# Reshaping a minibinder for an ABC transporter arginine-binding protein

The target is an ABC transporter arginine-binding protein from Pasteurellaceae, or possibly one domain of it.

Target sequence: MHKKTITFAMEPSYAPFETTNEKGEVIGFDVDIAKALCEELKATCEFKTQSFDSLIAGLKFKNFDAIISGMDITEARQKQVAFTNAYLENSVSYVAMKGKFTPETAKNVGVQNGTTFQQYLSKNAKQYNLKPYASLQSAVLDLKNGRVDMVFGDTPVLAEWLKTEKELDFVVKK

Starting minibinder: GEEDFEHGVVFFNPGGRVLHYYDEPDEDEDDDEDDEELEEELELFLAFNRFVQENAEEFQEAFS

Predicted complex (target, then binder):
Amino acid sequence: MHKKTITFAMEPSYAPFETTNEKGEVIGFDVDIAKALCEELKATCEFKTQSFDSLIAGLKFKNFDAIISGMDITEARQKQVAFTNAYLENSVSYVAMKGKFTPETAKNVGVQNGTTFQQYLSKNAKQYNLKPYASLQSAVLDLKNGRVDMVFGDTPVLAEWLKTEKELDFVVKK
Amino acid sequence: GEEDFEHGVVFFNPGGRVLHYYDEPDEDEDDDEDDEELEEELELFLAFNRFVQENAEEFQEAFS
């Protein structure tokens, strides 16, 4: 018989994939997928939240059964953990203060530490000074304060931020 | 340039595919409890993967 409880872990500062509501409950696209699977398996879903950088270690220590946290499938990660097939193909974007920067004029670019975005830019955009942040939220705050010129990350997550951050916009390729 | 970035659900070691570090022949006398845990983890992974495969287009459409 299958497990009665399946415990997922996620970093909950990544709307629309995972965030917390006003009651402190996790919600989002990743949570909906996990709940649908638990229903399919006739199991109870439980959720743990922790920093993105700690998720793989926690999984290896068996603190929870699975991670669902917008985590990209990579060869490096697959040396330590297993992935399902992709459940979402995602795009990436830059955001900046409206009219201030293009990819060609920017120097300082914020990325979340430990992500494929950091790795991608480190390999493909050596002209940038990458500024690592513990969360995308922190990177966006520094973008607003002028401490970085652009932020690079998941397009849907950045789009969610743009709903309330009216001074920011996607950077359009020339 | 545009690049594909793909999200997946992550499991540690479904089905014990990571080789254990010693190969003493305890398995013909030893218990099946480790095998049951490995089988349960593998079943969970396979069920998740099947669910994802069956619904990936629907997930993509719903997300947009």
């Amino acid at each position: 018989m299958h497990k009665k409880t399946i415990t997922f872990a996620m970093e909950p500062s990544y709307a629309p994939f995972e965030t917390t509501n006003e009651k402190g409950e996790v919600i989002g696209f990743d949570v909906d997928i996990a709940k649908a699977l638990c229903e399919e398996l006739k199991a109870t879903c439980e959720f743990k939240t922790q920093s993105f950088d700690s998720l793989i270690a926690g999984l290896k220590f068996k603190n929870f059964d699975a991670i669902i946290s917008g985590m990209d499938i990579t060869e490096a990660r697959q040396k330590q953990v297993a992935f399902t097939n992709a459940y979402l193909e995602n795009s990436v974007s830059y955001v900046a203060m409206k009219g201030k920067f293009t990819p060609e004029t920017a120097k300082n670019v914020g990325v979340q530490n430990g992500t494929t975005f950091q790795q991608y830019l480190s390999k493909n955009a050596k002209q940038y000074n990458l500024k690592p942040y513990a969360s995308l939220q922190s990177a966006v705050l520094d973008l607003k304060n002028g401490r970085v010129d652009m932020v690079f990350g998941d397009t849907p997550v950045l789009a969610e931020w743009l709903k309330t951050e009216k001074e920011l916009d996607f950077v359009v390729k020339k | 340039g545009e690049e594909d970035f793909e999200h997946g659900v992550v499991f540690f070691n479904p089905g014990g595919r990571v080789l254990h570090y010693y190969d003493e022949p305890d398995e013909d006398e030893d218990d099946d409890e480790d095998d049951e845990e490995l089988e349960e983890e593998l079943e969970l992974f396979l069920a998740f993967n099947r669910f994802v495969q069956e619904n990936a287009e629907e997930f993509q459409e719903a997300f947009s």

All structures and binding effects here are computed rather than measured, and would need experiments to confirm them.

## 1. Binder Val9 and Asp28

The first candidate puts isoleucine in place of Val9 and alanine in place of Asp28. Computed binding is essentially unchanged. Isoleucine sits against target Ile68, Thr84 and Tyr87 just as valine does, and position 28 stays clear of the target. The starting sequence remains the working design.

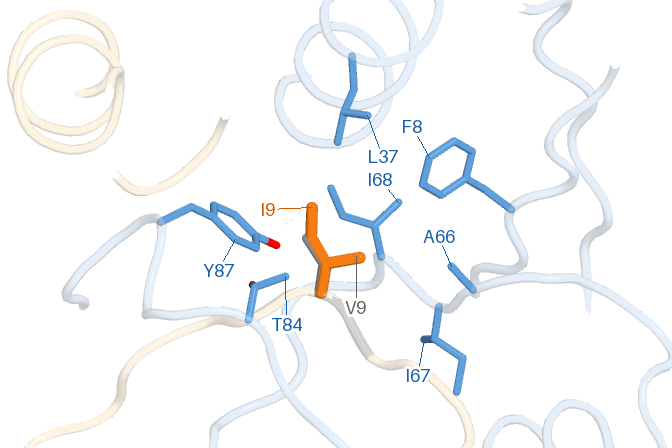
Isoleucine (orange) in place of Val9 (gray), with target residues in blue, including Ile68, Thr84 and Tyr87. The close-ups each come from a single predicted structure, whose polar contacts are dashed; the discussion ignores those that don't recur across predictions.

## 2. Binder Glu3, Glu41 and Glu43

Lysine in place of Glu3, aspartate in place of Glu41 and threonine in place of Glu43 are together predicted to be neutral. Position 3 leaves target Tyr120, and the shorter Asp41 loses a salt bridge to target Lys62, so neither contact seems essential. Position 43 makes no lasting contact. Nothing is kept.

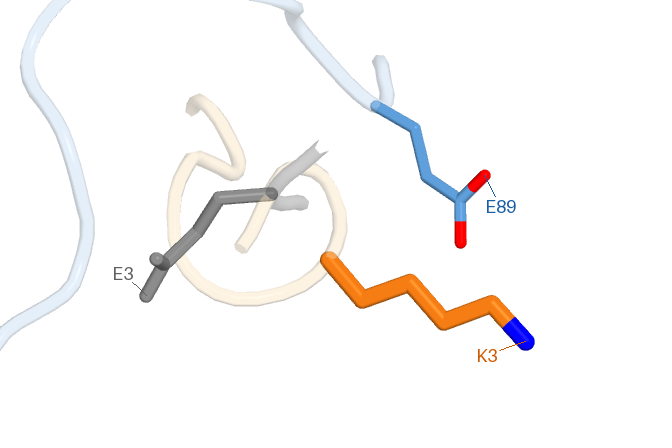
Lysine in place of Glu3 near target Glu89, with the old binder overlaid on the new pose.

## 3. Binder Val10 and Phe48

With isoleucine in place of both Val10 and Phe48, computed binding holds steady. Ile10 occupies the same hydrophobic site among target Leu59, Ile67, Met71, Val81 and Phe83. On the binder's helix, Ile48 retains target Leu37 and trades target Phe8 for Leu41. Both sites appear to tolerate another nonpolar shape, but the working design stays.

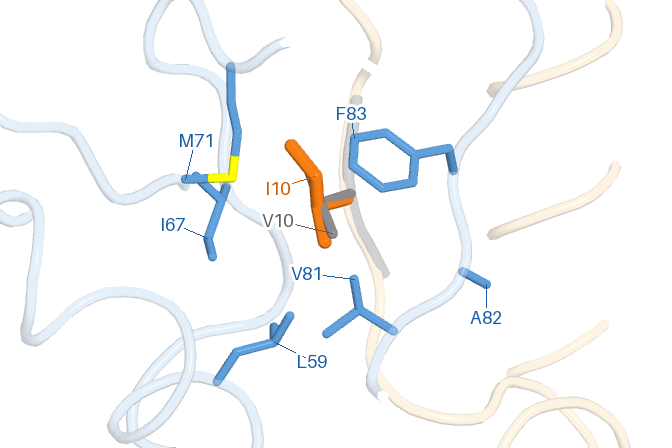
Isoleucine in place of Val10, among target Leu59, Ile67, Met71, Val81 and Phe83.

## 4. Binder Glu41 and Asn49

This candidate has phenylalanine in place of Glu41 and leucine in place of Asn49. Computed binding goes down, and it is dropped. Phe41 gives up the salt bridge to target Lys62 and only grazes target Ala82. Leu49 still touches target Thr84 but cannot replace asparagine's hydrogen bond to the target's Asn85 backbone. Since candidate 2 tolerates losing the salt bridge, the hydrogen bond is a plausible suspect.

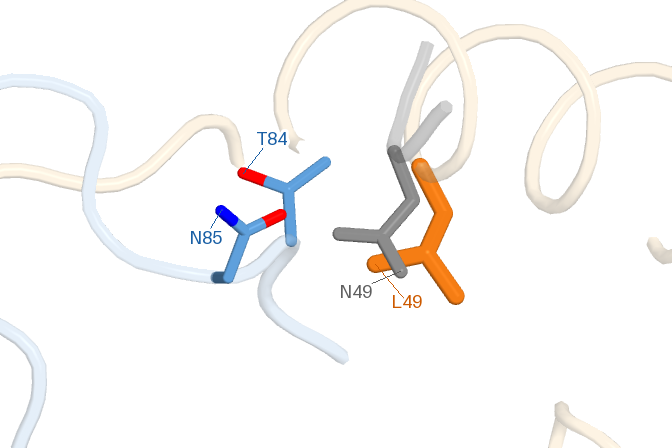
Leucine in place of Asn49, beside target Thr84 and Asn85.

## 5. Binder Phe12 and Phe63

Leucine in place of both Phe12 and Phe63 is predicted to be deleterious. Leu12 keeps target Leu59 and Lys60 and adds Lys62. Leu63 stays against target Phe17, Phe29, Leu88 and Pro156 but loses Pro16. A flat ring may fill this aromatic site better, though either substitution could be responsible. Both are discarded.

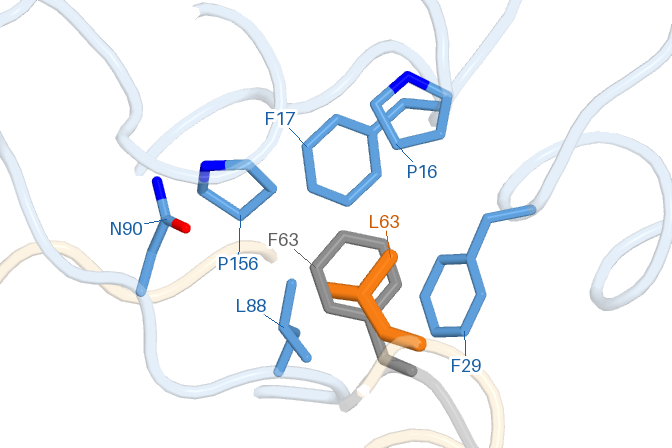
Leucine in place of Phe63, with target Pro16, Phe17, Phe29, Leu88 and Pro156.

## 6. Binder His7, Asn49 and Gln53

Next come lysine in place of His7, glutamine in place of Asn49 and threonine in place of Gln53. Computed binding goes up, and this becomes the working design.

Lys7, on the binder's strand, preserves backbone hydrogen bonds with target Tyr87 and Leu88, while its long, positive side chain forms salt bridges with target Asp72 and Asp154. Gln49 keeps the hydrogen bond to the target's Asn85 backbone and now also rests against that residue, and Thr53 hydrogen-bonds to it too. Charge pairing is an attractive explanation, but the helix changes may contribute.

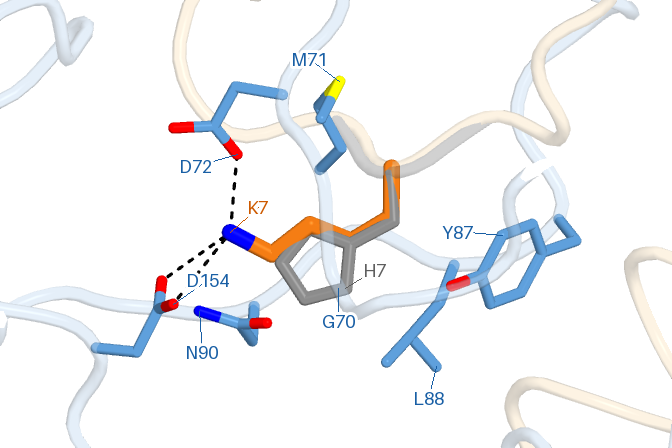
Lysine in place of His7, with target Asp72, Tyr87, Leu88 and Asp154.

## 7. Binder Gln49 and Gln60

Asparagine in place of Gln49, with valine in place of Gln60, sends computed binding down. The shorter Asn49 retains its hydrogen bond but no longer packs against target Asn85. Valine cannot make Gln60's side-chain hydrogen bond to the target's Glu89 backbone. Either loss could matter, and both glutamines stay.

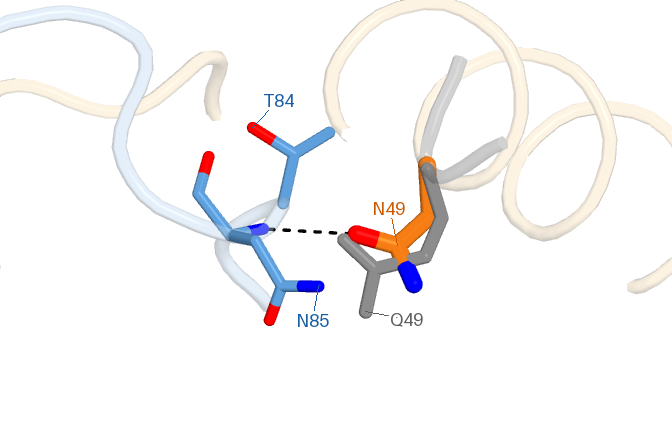
Asparagine in place of Gln49, beside target Thr84 and Asn85.

## 8. Binder Val18 and Leu44

Here isoleucine in place of Val18 accompanies phenylalanine in place of Leu44. The pair is predicted to be deleterious and is set aside. Phe44 adds target Lys3 and Leu41 to the existing Ile6 contact, while Ile18 loses target Gln80, Val81 and Ala82. The extra packing on the helix apparently does not compensate.

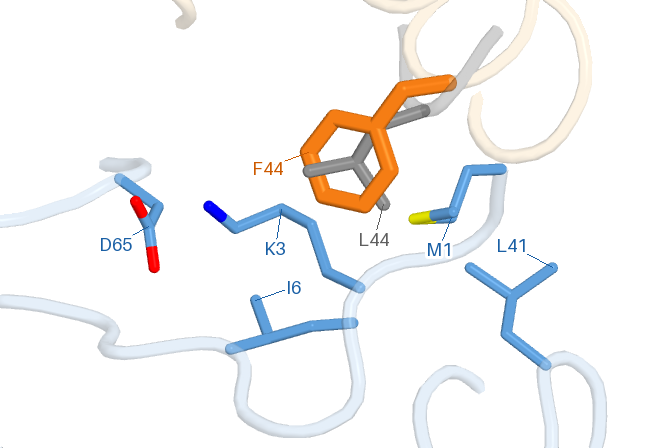
Phenylalanine in place of Leu44, near target Lys3, Ile6 and Leu41.

## 9. Binder Lys7 and Pro14

With glutamine in place of Lys7 and isoleucine in place of Pro14, computed binding goes down sharply. Uncharged Gln7 loses the salt bridges to target Asp72 and Asp154 and the surrounding packing, keeping only a backbone hydrogen bond with target Leu88. Ile14 leaves target Ala82, and binder Val10 and Phe12 slip off target Leu59. Losing the lysine probably matters, though removing proline may also unsettle the loop. The working design stands.

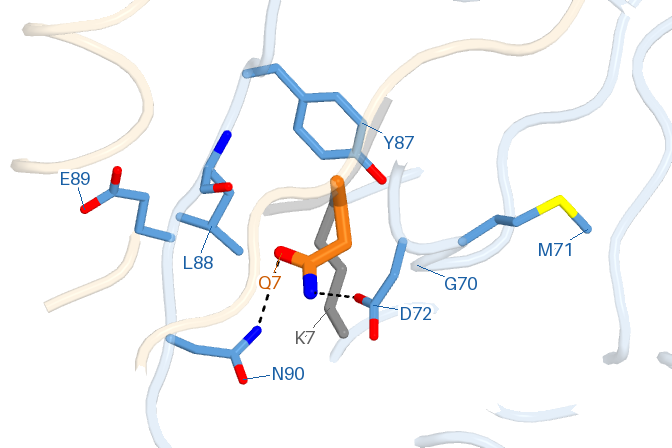
Glutamine in place of Lys7, with target Asp72, Tyr87 and Leu88.

## 10. Binder Asp4 and Phe12

Arginine in place of both Asp4 and Phe12 is predicted to be beneficial, and both are carried forward. Where aspartate has no stable contact, Arg4 forms a salt bridge with target Glu89, hydrogen-bonds to its backbone and touches target Asn90. Arg12 lies along target Leu59, Lys60 and Lys62 and donates hydrogen bonds to the target backbone at Leu59 and Phe64. Those bonds, impossible for a phenylalanine ring, may explain how a positive side chain suits a site lined with lysines.

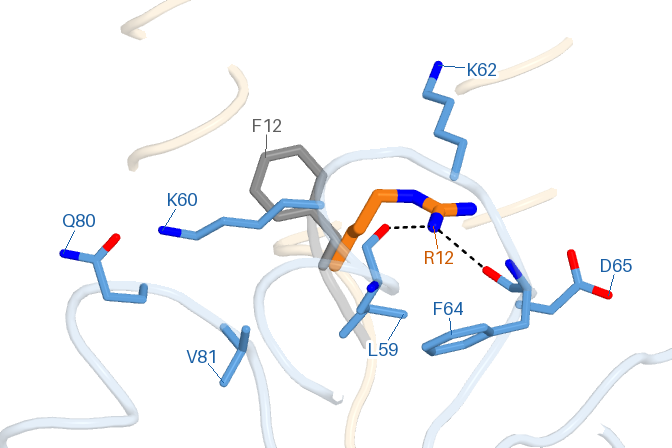
Arginine in place of Phe12, with target Leu59, Lys60, Lys62 and Phe64.

## 11. Binder Lys7, Arg12 and Asn13

This candidate combines histidine in place of Lys7, threonine in place of Arg12 and lysine in place of Asn13. Computed binding goes down. His7 lacks the salt bridges to target Asp72 and Asp154, and short Thr12 touches only target Leu59. Lys13 gains packing and a hydrogen bond to the target's Gln78 backbone, seemingly too little to offset these losses. None is adopted.

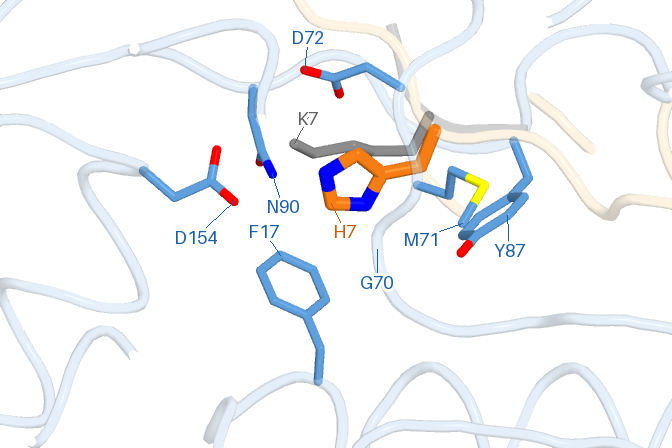
Histidine in place of Lys7, with target Phe17, Asp72, Asn90 and Asp154.

## 12. Binder Phe5 and Leu44

Computed binding stays level with leucine in place of Phe5 and valine in place of Leu44. Leu5 keeps target Asp72, Val92 and Phe117 but falls short of Thr116 and Tyr120, suggesting the ring's full reach is optional. Val44 exchanges target Met1 and Ile6 for Lys3. The working design is retained.

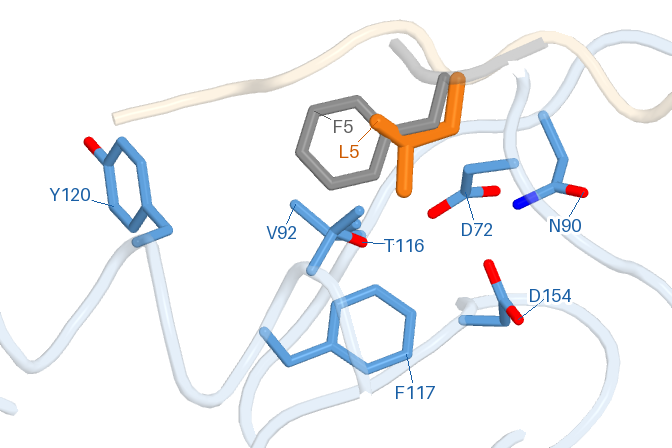
Leucine in place of Phe5, near target Val92, Thr116, Phe117 and Tyr120.

## 13. Binder Phe5, Glu6 and Arg12

Proline in place of Phe5, asparagine in place of Glu6 and alanine in place of Arg12 are jointly predicted to be deleterious. Pro5 loses target Thr116, Phe117 and Tyr120, and Ala12 cannot supply arginine's hydrogen bonds. Asn6 removes a like-charge pairing with target Glu89, but any relief appears outweighed. The candidate is dropped.

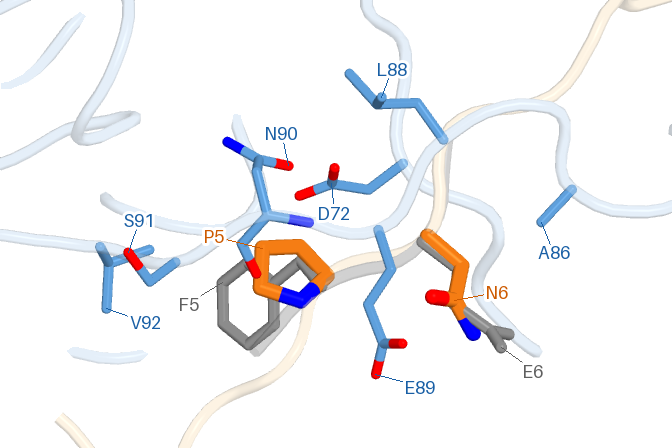
Proline in place of Phe5 and asparagine in place of Glu6, near target Ala86, Glu89, Asn90 and Val92.

## 14. Binder Glu2 and Arg4

Arginine in place of Glu2 and leucine in place of Arg4 leave computed binding about the same, and neither is kept. Position 2 loses its hydrogen bond to target Ser91, while Leu4 rests on that serine and abandons target Glu89. The Arg4 salt bridge thus looks dispensable, hinting that Arg12 matters more in candidate 10.

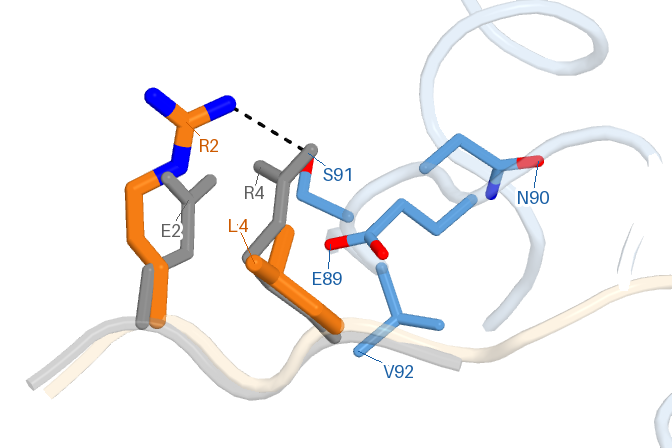
Leucine in place of Arg4 and arginine in place of Glu2, near target Glu89 and Ser91.

## 15. Binder Asn13 and Val18

Tyrosine in place of Asn13, with leucine in place of Val18, is predicted to be neutral. Tyr13 spreads from target Val81 onto Gln78, Gln80 and Ala82 and hydrogen-bonds to the target backbone. Position 18 now has no stable contact with either side chain. The contacts do not explain the lack of gain, and the working design stays.

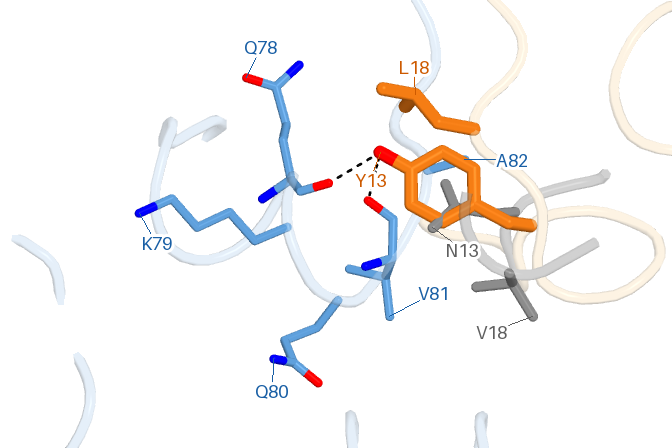
Tyrosine in place of Asn13 and leucine in place of Val18, with target Gln78, Gln80, Val81 and Ala82.

## 16. Binder Glu6 and Gly8

With lysine in place of Glu6 and alanine in place of Gly8, computed binding hardly moves. Lys6 removes the like charge beside target Glu89 without forming a salt bridge, and Ala8's methyl meets target Ile73 and Phe83. Backbone hydrogen bonds to target Ile73 and Met71 persist and may be what counts here. Neither substitution is adopted.

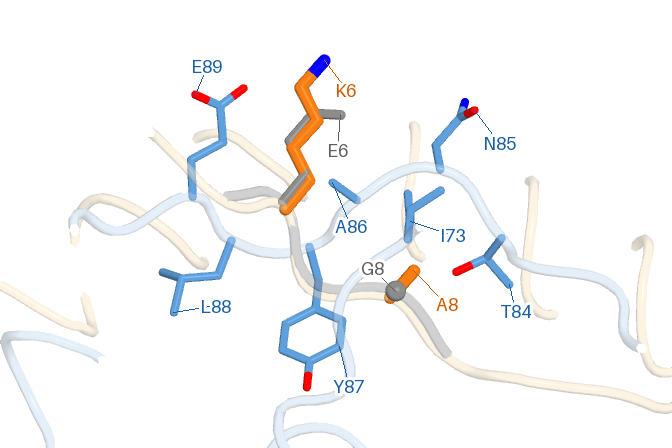
Lysine in place of Glu6 and alanine in place of Gly8, with target Ile73, Ala86 and Glu89.

## 17. Binder Val9 and Phe51

This candidate has isoleucine in place of Val9 and leucine in place of Phe51. Computed binding goes up, making it the working design. Ile9 again matches valine's contacts. Leu51 keeps target Leu37 and Glu40 and trades Ala36 for Leu41, while neighboring binder Phe48 gains target Ile6 and Leu41. The smaller side chain may let the helix settle better. Candidate 1's neutral result points toward Leu51, though on a different background.

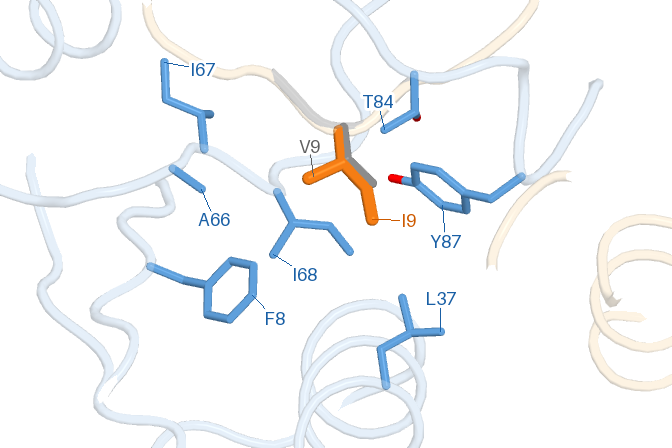
Isoleucine in place of Val9, among target Ile68, Thr84 and Tyr87.

## 18. Binder Leu51, Glu54 and Phe63

Phenylalanine in place of Leu51, arginine in place of Glu54 and methionine in place of Phe63 bring computed binding down. Phe51 shifts back from target Leu41 to Ala36, although Arg54 gains a salt bridge with target Glu40. Flexible Met63 touches the same residues as the ring but may fit less snugly. The cause is not isolated, and all are discarded.

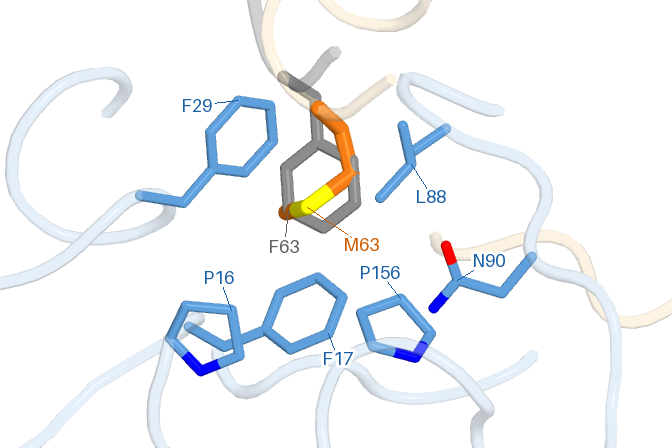
Methionine in place of Phe63, among target Pro16, Phe17, Phe29, Leu88 and Pro156.

## 19. Binder Phe5 and Glu37

Tyrosine in place of Phe5 and glutamine in place of Glu37 are predicted to be neutral. Tyr5 keeps phenylalanine's contacts except target Tyr120, and its hydroxyl finds no target partner. Gln37 turns a salt bridge with target Lys62 into a hydrogen bond, apparently an adequate exchange. Neither is kept.

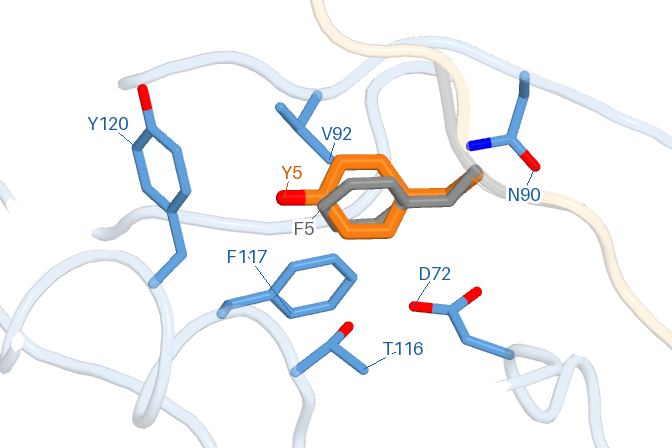
Tyrosine in place of Phe5, near target Val92, Thr116, Phe117 and Tyr120.

## The resulting design

Candidate 17 is the best overall, with far better computed binding than the start and a confidently modelled interface. It carries Arg4, Lys7, Ile9, Arg12, Gln49, Leu51 and Thr53.

Final sequence: GEERFEKGIVFRNPGGRVLHYYDEPDEDEDDDEDDEELEEELELFLAFQRLVTENAEEFQEAFS

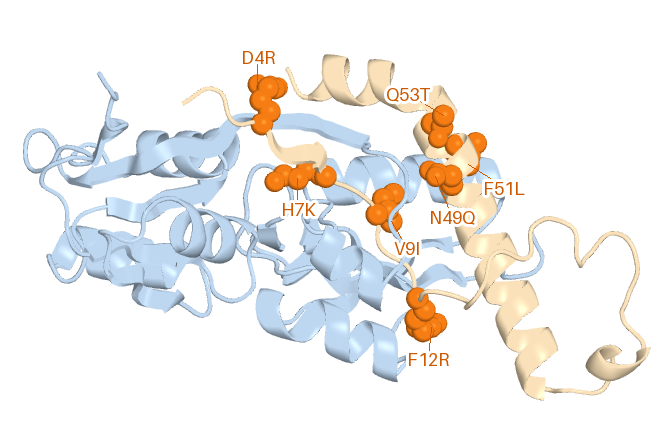
The final complex, with the target pale blue, the binder pale orange and side chains that differ from the start as orange spheres.

## What this target wants

The predictions favor a binder whose residues 5 to 11 hydrogen-bond backbone to backbone with the target. They favor lysine at binder position 7, pairing with target Asp72 and Asp154, and arginine at 12, reaching the target backbone at Leu59 and Phe64. Valine or isoleucine suits positions 9 and 10, while position 5 accepts phenylalanine, tyrosine or leucine.

Along the binder's helix, the favored arrangement is nonpolar side chains at 48 and 51 against target Leu37 and Leu41, with leucine apparently preferable at 51. Gln49 and Thr53 provide hydrogen bonds to target Asn85, Gln60 reaches the target's Glu89 backbone, and Phe63 sits against target Phe17 and Phe29.

The predictions argue against giving up Lys7, shortening Arg12, making positions 49 or 60 nonpolar, or removing the ring at 63, although each was tried only alongside other substitutions. Extra contacts at 13 or 44 bring no predicted gain in these candidates, so the kind and placement of a contact seem to matter more than simply touching more of the target.